Reading a minibinder's interface with TBC1D23

A methionine lies in a strand of TBC1D23, near the start of a lysine-rich stretch, at the site where a 66-residue minibinder is modelled to dock. The target protein comes from Flustrina. Every structure and outcome here is computed by structure prediction, and none is measured.

Target sequence: MDKSKRRQLYTRDSTAQLMALGSSGMTDERSEIGTVMLLKDISESKSTRFHCDCEHVKDSEQLIPSYLVVTDKYLYVLRMTEQENRYIVKLRRQISTIMKITKKARAPDVIKIEYGSRDQTDTHITDTDKFRIPKKADTFIHVLKSIRSSPSPPRSST

Starting binder, the first lead: QRPDELEIYAFDGDDHVFVFRLTEEELEEARQRFARERGLSPDSSDFFESSFFDSFARWYERLRSQ

The binder pairs backbone to backbone with target M99, I101, K103 and A105, using its F11, Y9, E7 and E5 respectively. Binder Y9 and F11 also reach a target helix, while the binder's second helix meets target K100 and R118.

Q: Binder I8, in the first strand, and F53, in the second helix, both rest against target K100. What is the net effect on binding of I8P with F53Y?

A: A large predicted loss, with no reliable docked structure. Proline lacks a backbone NH and suits strands poorly, so it may disrupt the pairing, though neither mutation is tested alone.

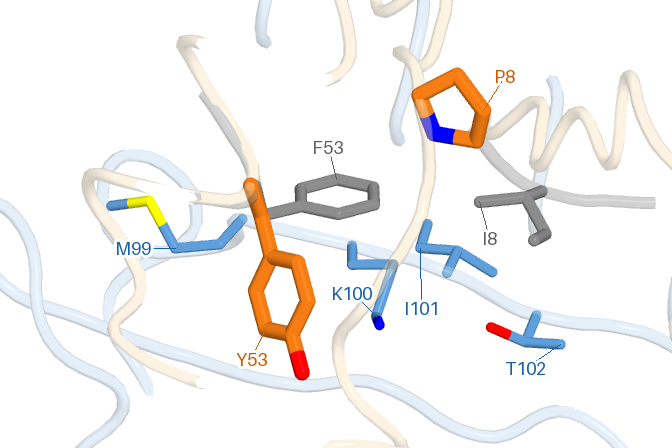
F53Y and I8P overlaid on the starting pose near target M99, K100, I101 and T102, with old side chains gray, new ones orange and target residues blue. Throughout, dashed lines are the polar contacts of just the one model drawn; the text counts only contacts that most of the models share.

Q: Binder R38, in the first helix, has no lasting target contact, and F53 leans on target K100. With R38N and F53W, would binding get stronger?

A: Yes, it is predicted to, and this mutant becomes the current lead. W53 stays against target K100 and adds a hydrogen bond to the target M99 backbone. Tryptophan's ring NH, which phenylalanine lacks, is a plausible cause, although the still uninvolved N38 could contribute.

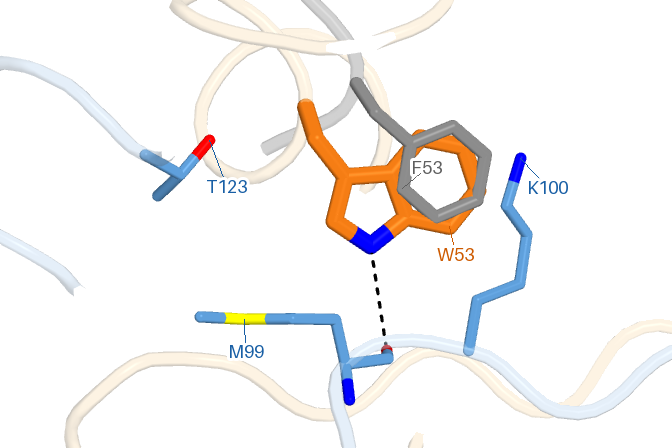
F53W beside target M99, K100 and T123.

Q: Binder E7 pairs with the backbone of target K103, lies along its side chain and forms a salt bridge with it. If the current lead acquires E7Y, which way does binding move?

A: Downward, in the prediction. Y7 retains the pairing and rests on target K103 and A105, but the salt bridge goes. Charge probably matters more here than extra surface.

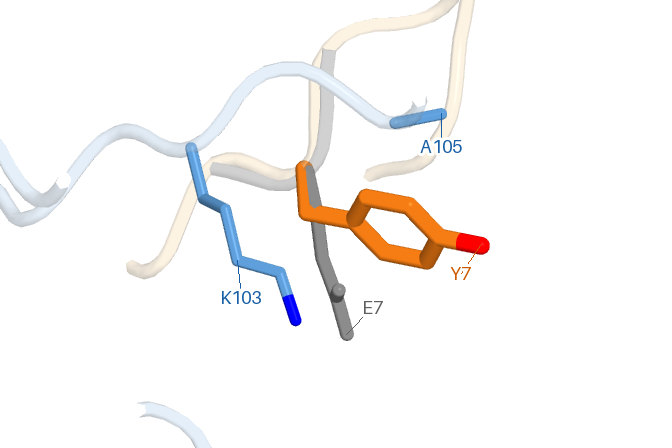
E7Y with target K103 and A105.

Q: Binder A10 grazes target M99. Binder F11 pairs with that methionine, hydrogen-bonds through its backbone to target R118, and nestles among target I98, M99, I101, K145 and R148. Does the A10L, F11L mutant hold on more tightly?

A: Seemingly not; its predicted grip loosens sharply, and no convincing complex emerges. Leucine may underfill the space that the aromatic ring occupies, or L10 may crowd the strand.

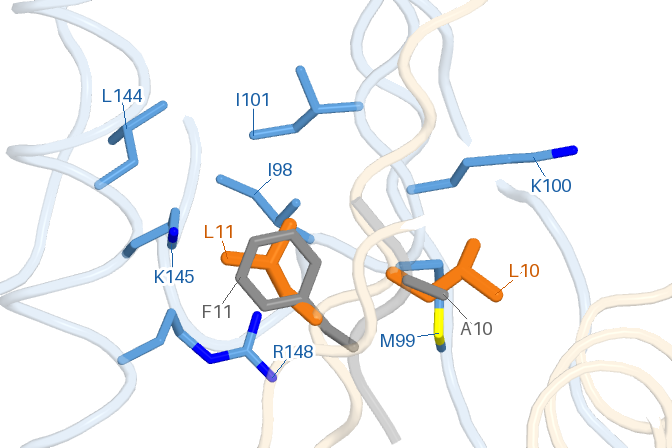
F11L and A10L overlaid on the lead's pose among target I98, M99, I101, K145 and R148.

Q: In the second helix, binder E49 brushes target I125, and S51 hydrogen-bonds to target D122. Suppose I am considering ordering E49N with S51R. Does it bind better or worse than the current lead?

A: Better, as modelled, and it becomes the current lead. N49 makes a backbone hydrogen bond with target I125, and R51 makes one with target T123 while lying against target D122. Removing an acid and adding a base near that aspartate may help, but the two effects cannot be separated.

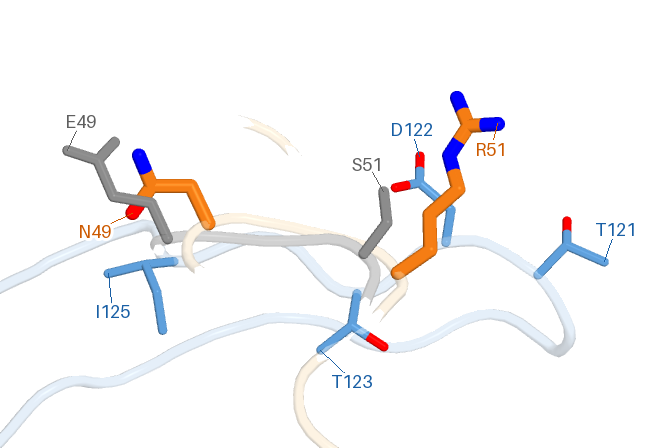
S51R and E49N near target D122, T123 and I125.

Q: Binder E5, in a loop, pairs with the target A105 backbone, and I8 contacts target K100. What is the net effect of E5L with I8L?

A: A net loss in predicted binding. Both leucines preserve those contacts, but binder R51 comes away from target D122. Either mutation could be responsible.

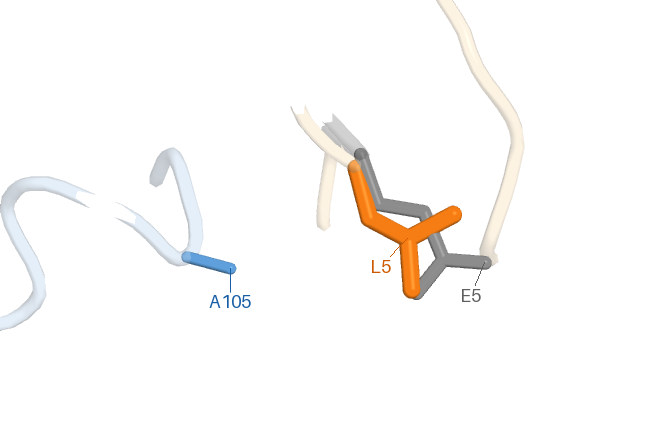
E5L beside target A105.

Q: If the current lead carried only E5L, at that backbone contact with target A105, would binding get stronger?

A: No, it is expected to weaken, so this mutation is costly by itself. The pairing survives, while the binder's N-terminal contacts rearrange and its R51 again leaves target D122. Glutamate may suit the basic surroundings of target K104 and R106 better than leucine does.

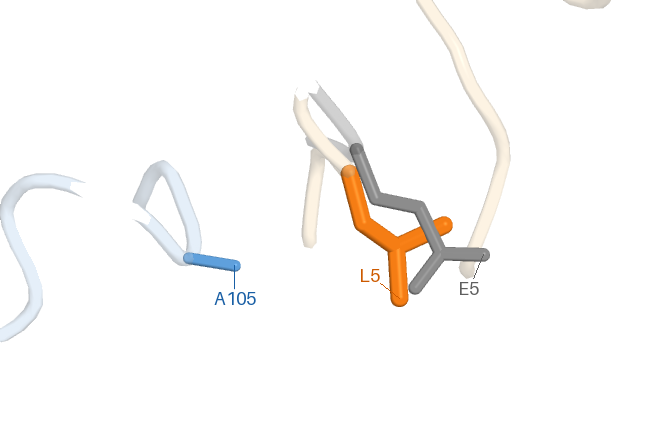
E5L, as a single mutation, with target A105.

Q: Binder I8 sits against target K100, whereas D46, in the second helix, makes no consistent target contact. Which way does binding move with I8L and D46E?

A: Steeply downward, by prediction. L8 still meets target K100 and E46 stays clear, but binder D15 loses its salt bridge to target R148, and binder R51 its packing on target D122. Isoleucine's β-branching may steady the strand better, though D46E could share the blame.

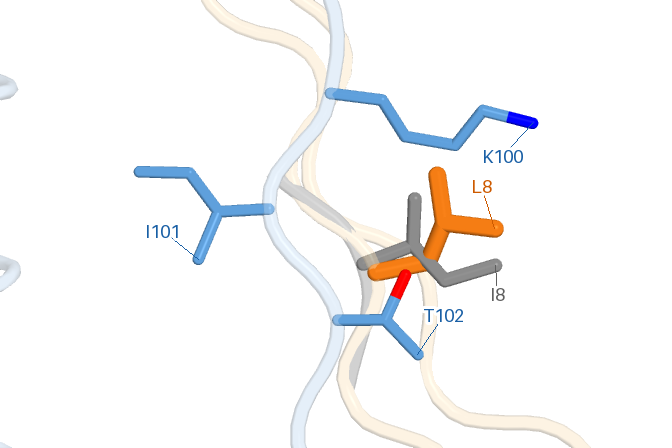
I8L near target K100, I101 and T102.

Q: In the current lead's N-terminal loop, R2 skims target A105, and P3 has a backbone hydrogen bond with target R106. Does the R2D, P3R mutant hold on more tightly?

A: Apparently not; the modelled grip loosens. D2 bonds to target R106 through its backbone, but R3 only grazes target A105, and binder F11, R51 and W53 each give up an interaction. Losing proline's stiffness, or putting arginine nearer a basic loop, could be the cause.

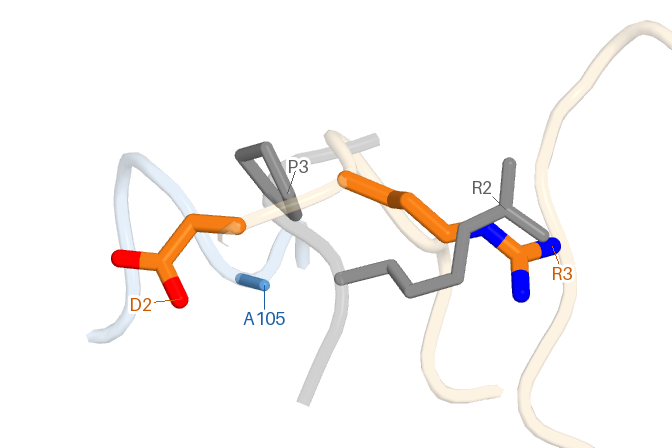
P3R and R2D near target A105.

Q: Binder D12, in the loop after the first strand, lightly touches target R118 and R148. Would an order of D12Y bring a better or worse binder?

A: Worse; predicted binding drops. Y12 touches both arginines just as lightly. The bond from binder P3 to target R106 disappears, as does the salt bridge from binder D15 to target R148. The bulky ring seems to gain nothing in return.

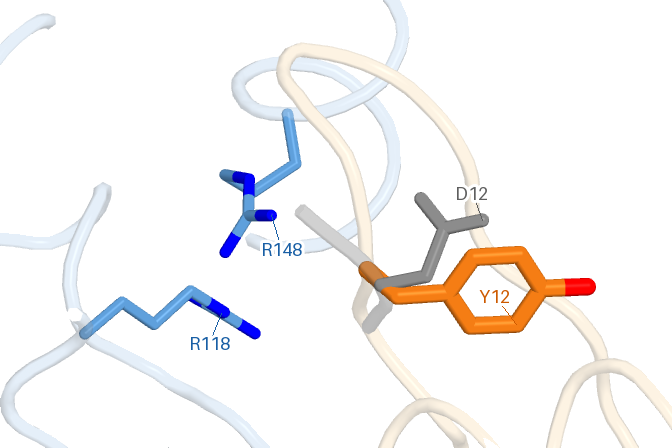
D12Y with target R118 and R148.

Q: What is the net effect of I8Y, at the binder strand position that lies against target K100?

A: A large computed loss, leaving no trustworthy docked arrangement. Tyrosine generally suits strands, so its size is the likelier problem, in a spot where binder W53 also meets that lysine.

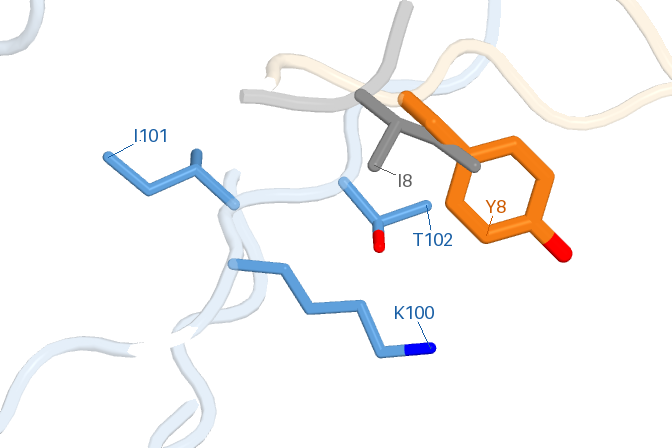
I8Y overlaid on the lead's pose near target K100, I101 and T102.

Q: If the binder carried D12P, replacing the aspartate that grazes target R118 and R148, would binding get stronger?

A: Yes, the model says so, and this mutant becomes the current lead. P12 merely brushes target R118, and the same interactions vanish as with D12Y, so contacts do not explain the gain. Proline may hold the loop in a shape that helps position binder F11.

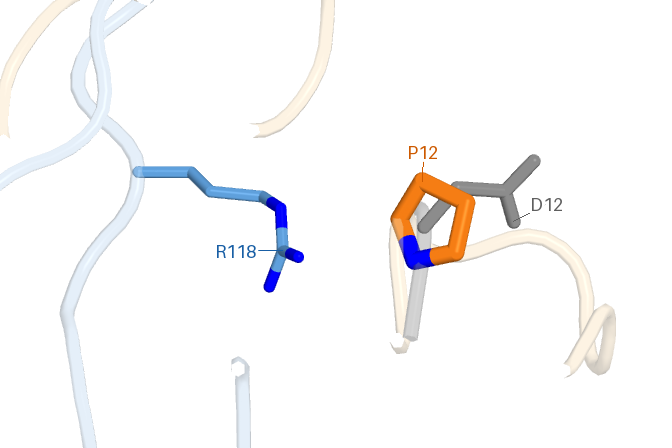
D12P beside target R118.

Q: Binder F18, in the second strand, and L27, in the first helix, have no stable contact with the target. Which way does binding move with F18L and L27F?

A: Probably nowhere; the prediction stays flat, and the lead stands. F27 just reaches target K100, L18 stays away, and binder F11 loses its pairing with target M99. These peripheral hydrophobic swaps appear tolerable.

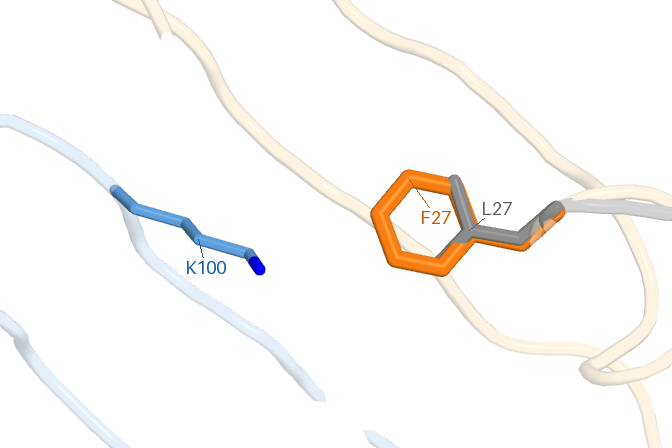
L27F near target K100.

Q: Binder V17, in a loop, rests on target K145. Does the V17T mutant hold on more tightly?

A: Seemingly not; its predicted grip stays similar, and valine is retained. Threonine, nearly the same shape, keeps that contact and hydrogen-bonds to target S149. Loss of the pairing between binder F11 and target M99 may offset the new bond.

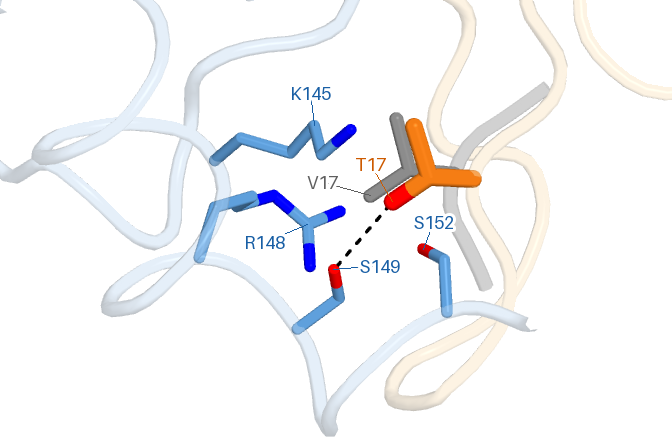
V17T with target K145, R148, S149 and S152.

Q: Binder S44, in a loop, has no regular target contact. Binder D54 forms a salt bridge with target R118 and lies against target T123. If I order S44D with D54I, is binding better or worse?

A: Neither; it is predicted to be about the same, so the lead is unchanged. D44 stays clear, while I54 trades the salt bridge for packing on target M99 and keeps target T123. At target D122, binder S55 gains a hydrogen bond as binder R51 loses its packing and salt bridge. The exchanges may roughly cancel.

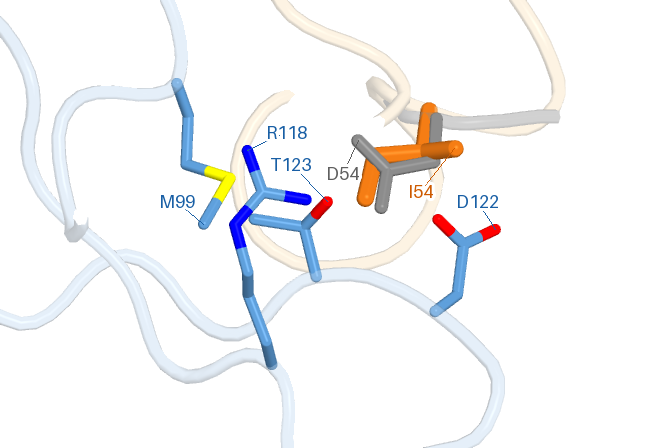
D54I among target M99, R118, D122 and T123.

Q: What is the net effect of F18L alone, at a binder position with no sustained target contact?

A: No net effect is predicted, and phenylalanine stays. L18 remains off the interface, which probably explains the tolerance, although binder F11 again loses its pairing with target M99.

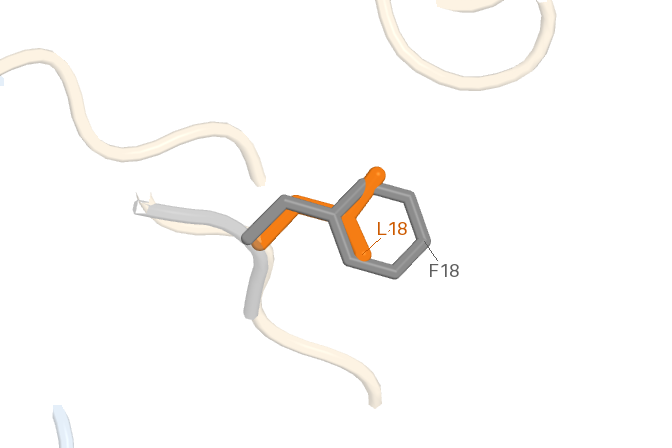
F18L, with no target residue close enough to be drawn.

The best design overall carries D12P, R38N, E49N, S51R and F53W. It is predicted to bind far better than the start, with a confidently modelled interface.

Final binder: QRPDELEIYAFPGDDHVFVFRLTEEELEEARQRFARENGLSPDSSDFFNSRFWDSFARWYERLRSQ

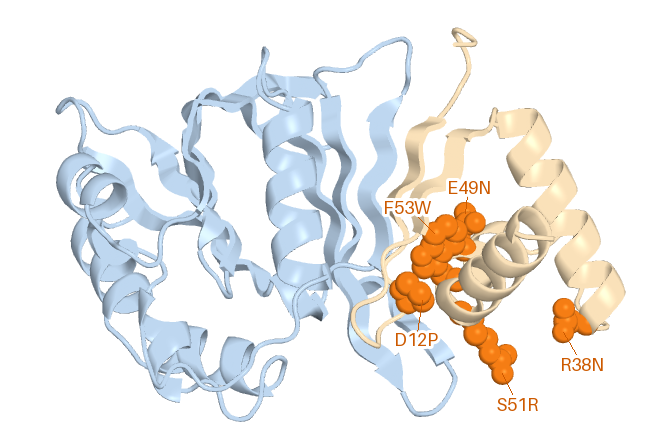
The whole final complex, with the target pale blue, the binder pale orange and side chains that differ from the start as orange spheres.

For this target, the predictions favor a binder strand paired along target M99 to A105. It carries glutamate at positions 5 and 7, near target lysines, and isoleucine at 8, against target K100. Aromatic binder residues Y9 and F11 bridge target I101 and the neighbouring helix, followed by proline at 12.

In the binder's second helix, they favor tryptophan at 53, bonded to the target M99 backbone, and asparagine at 49 with arginine at 51, which forms a salt bridge to target D122 in the final model. All of these arrived in double mutants, so their individual worth is uncertain. Binder positions 17 and 18 accept conservative changes, and 27 and 54 appear adaptable.

The predictions argue against E5L, E7Y and tyrosine at binder position 8 or 12. Proline or leucine at 8, leucine at 11 and the R2D, P3R combination also look risky, though each is seen only in a double mutant.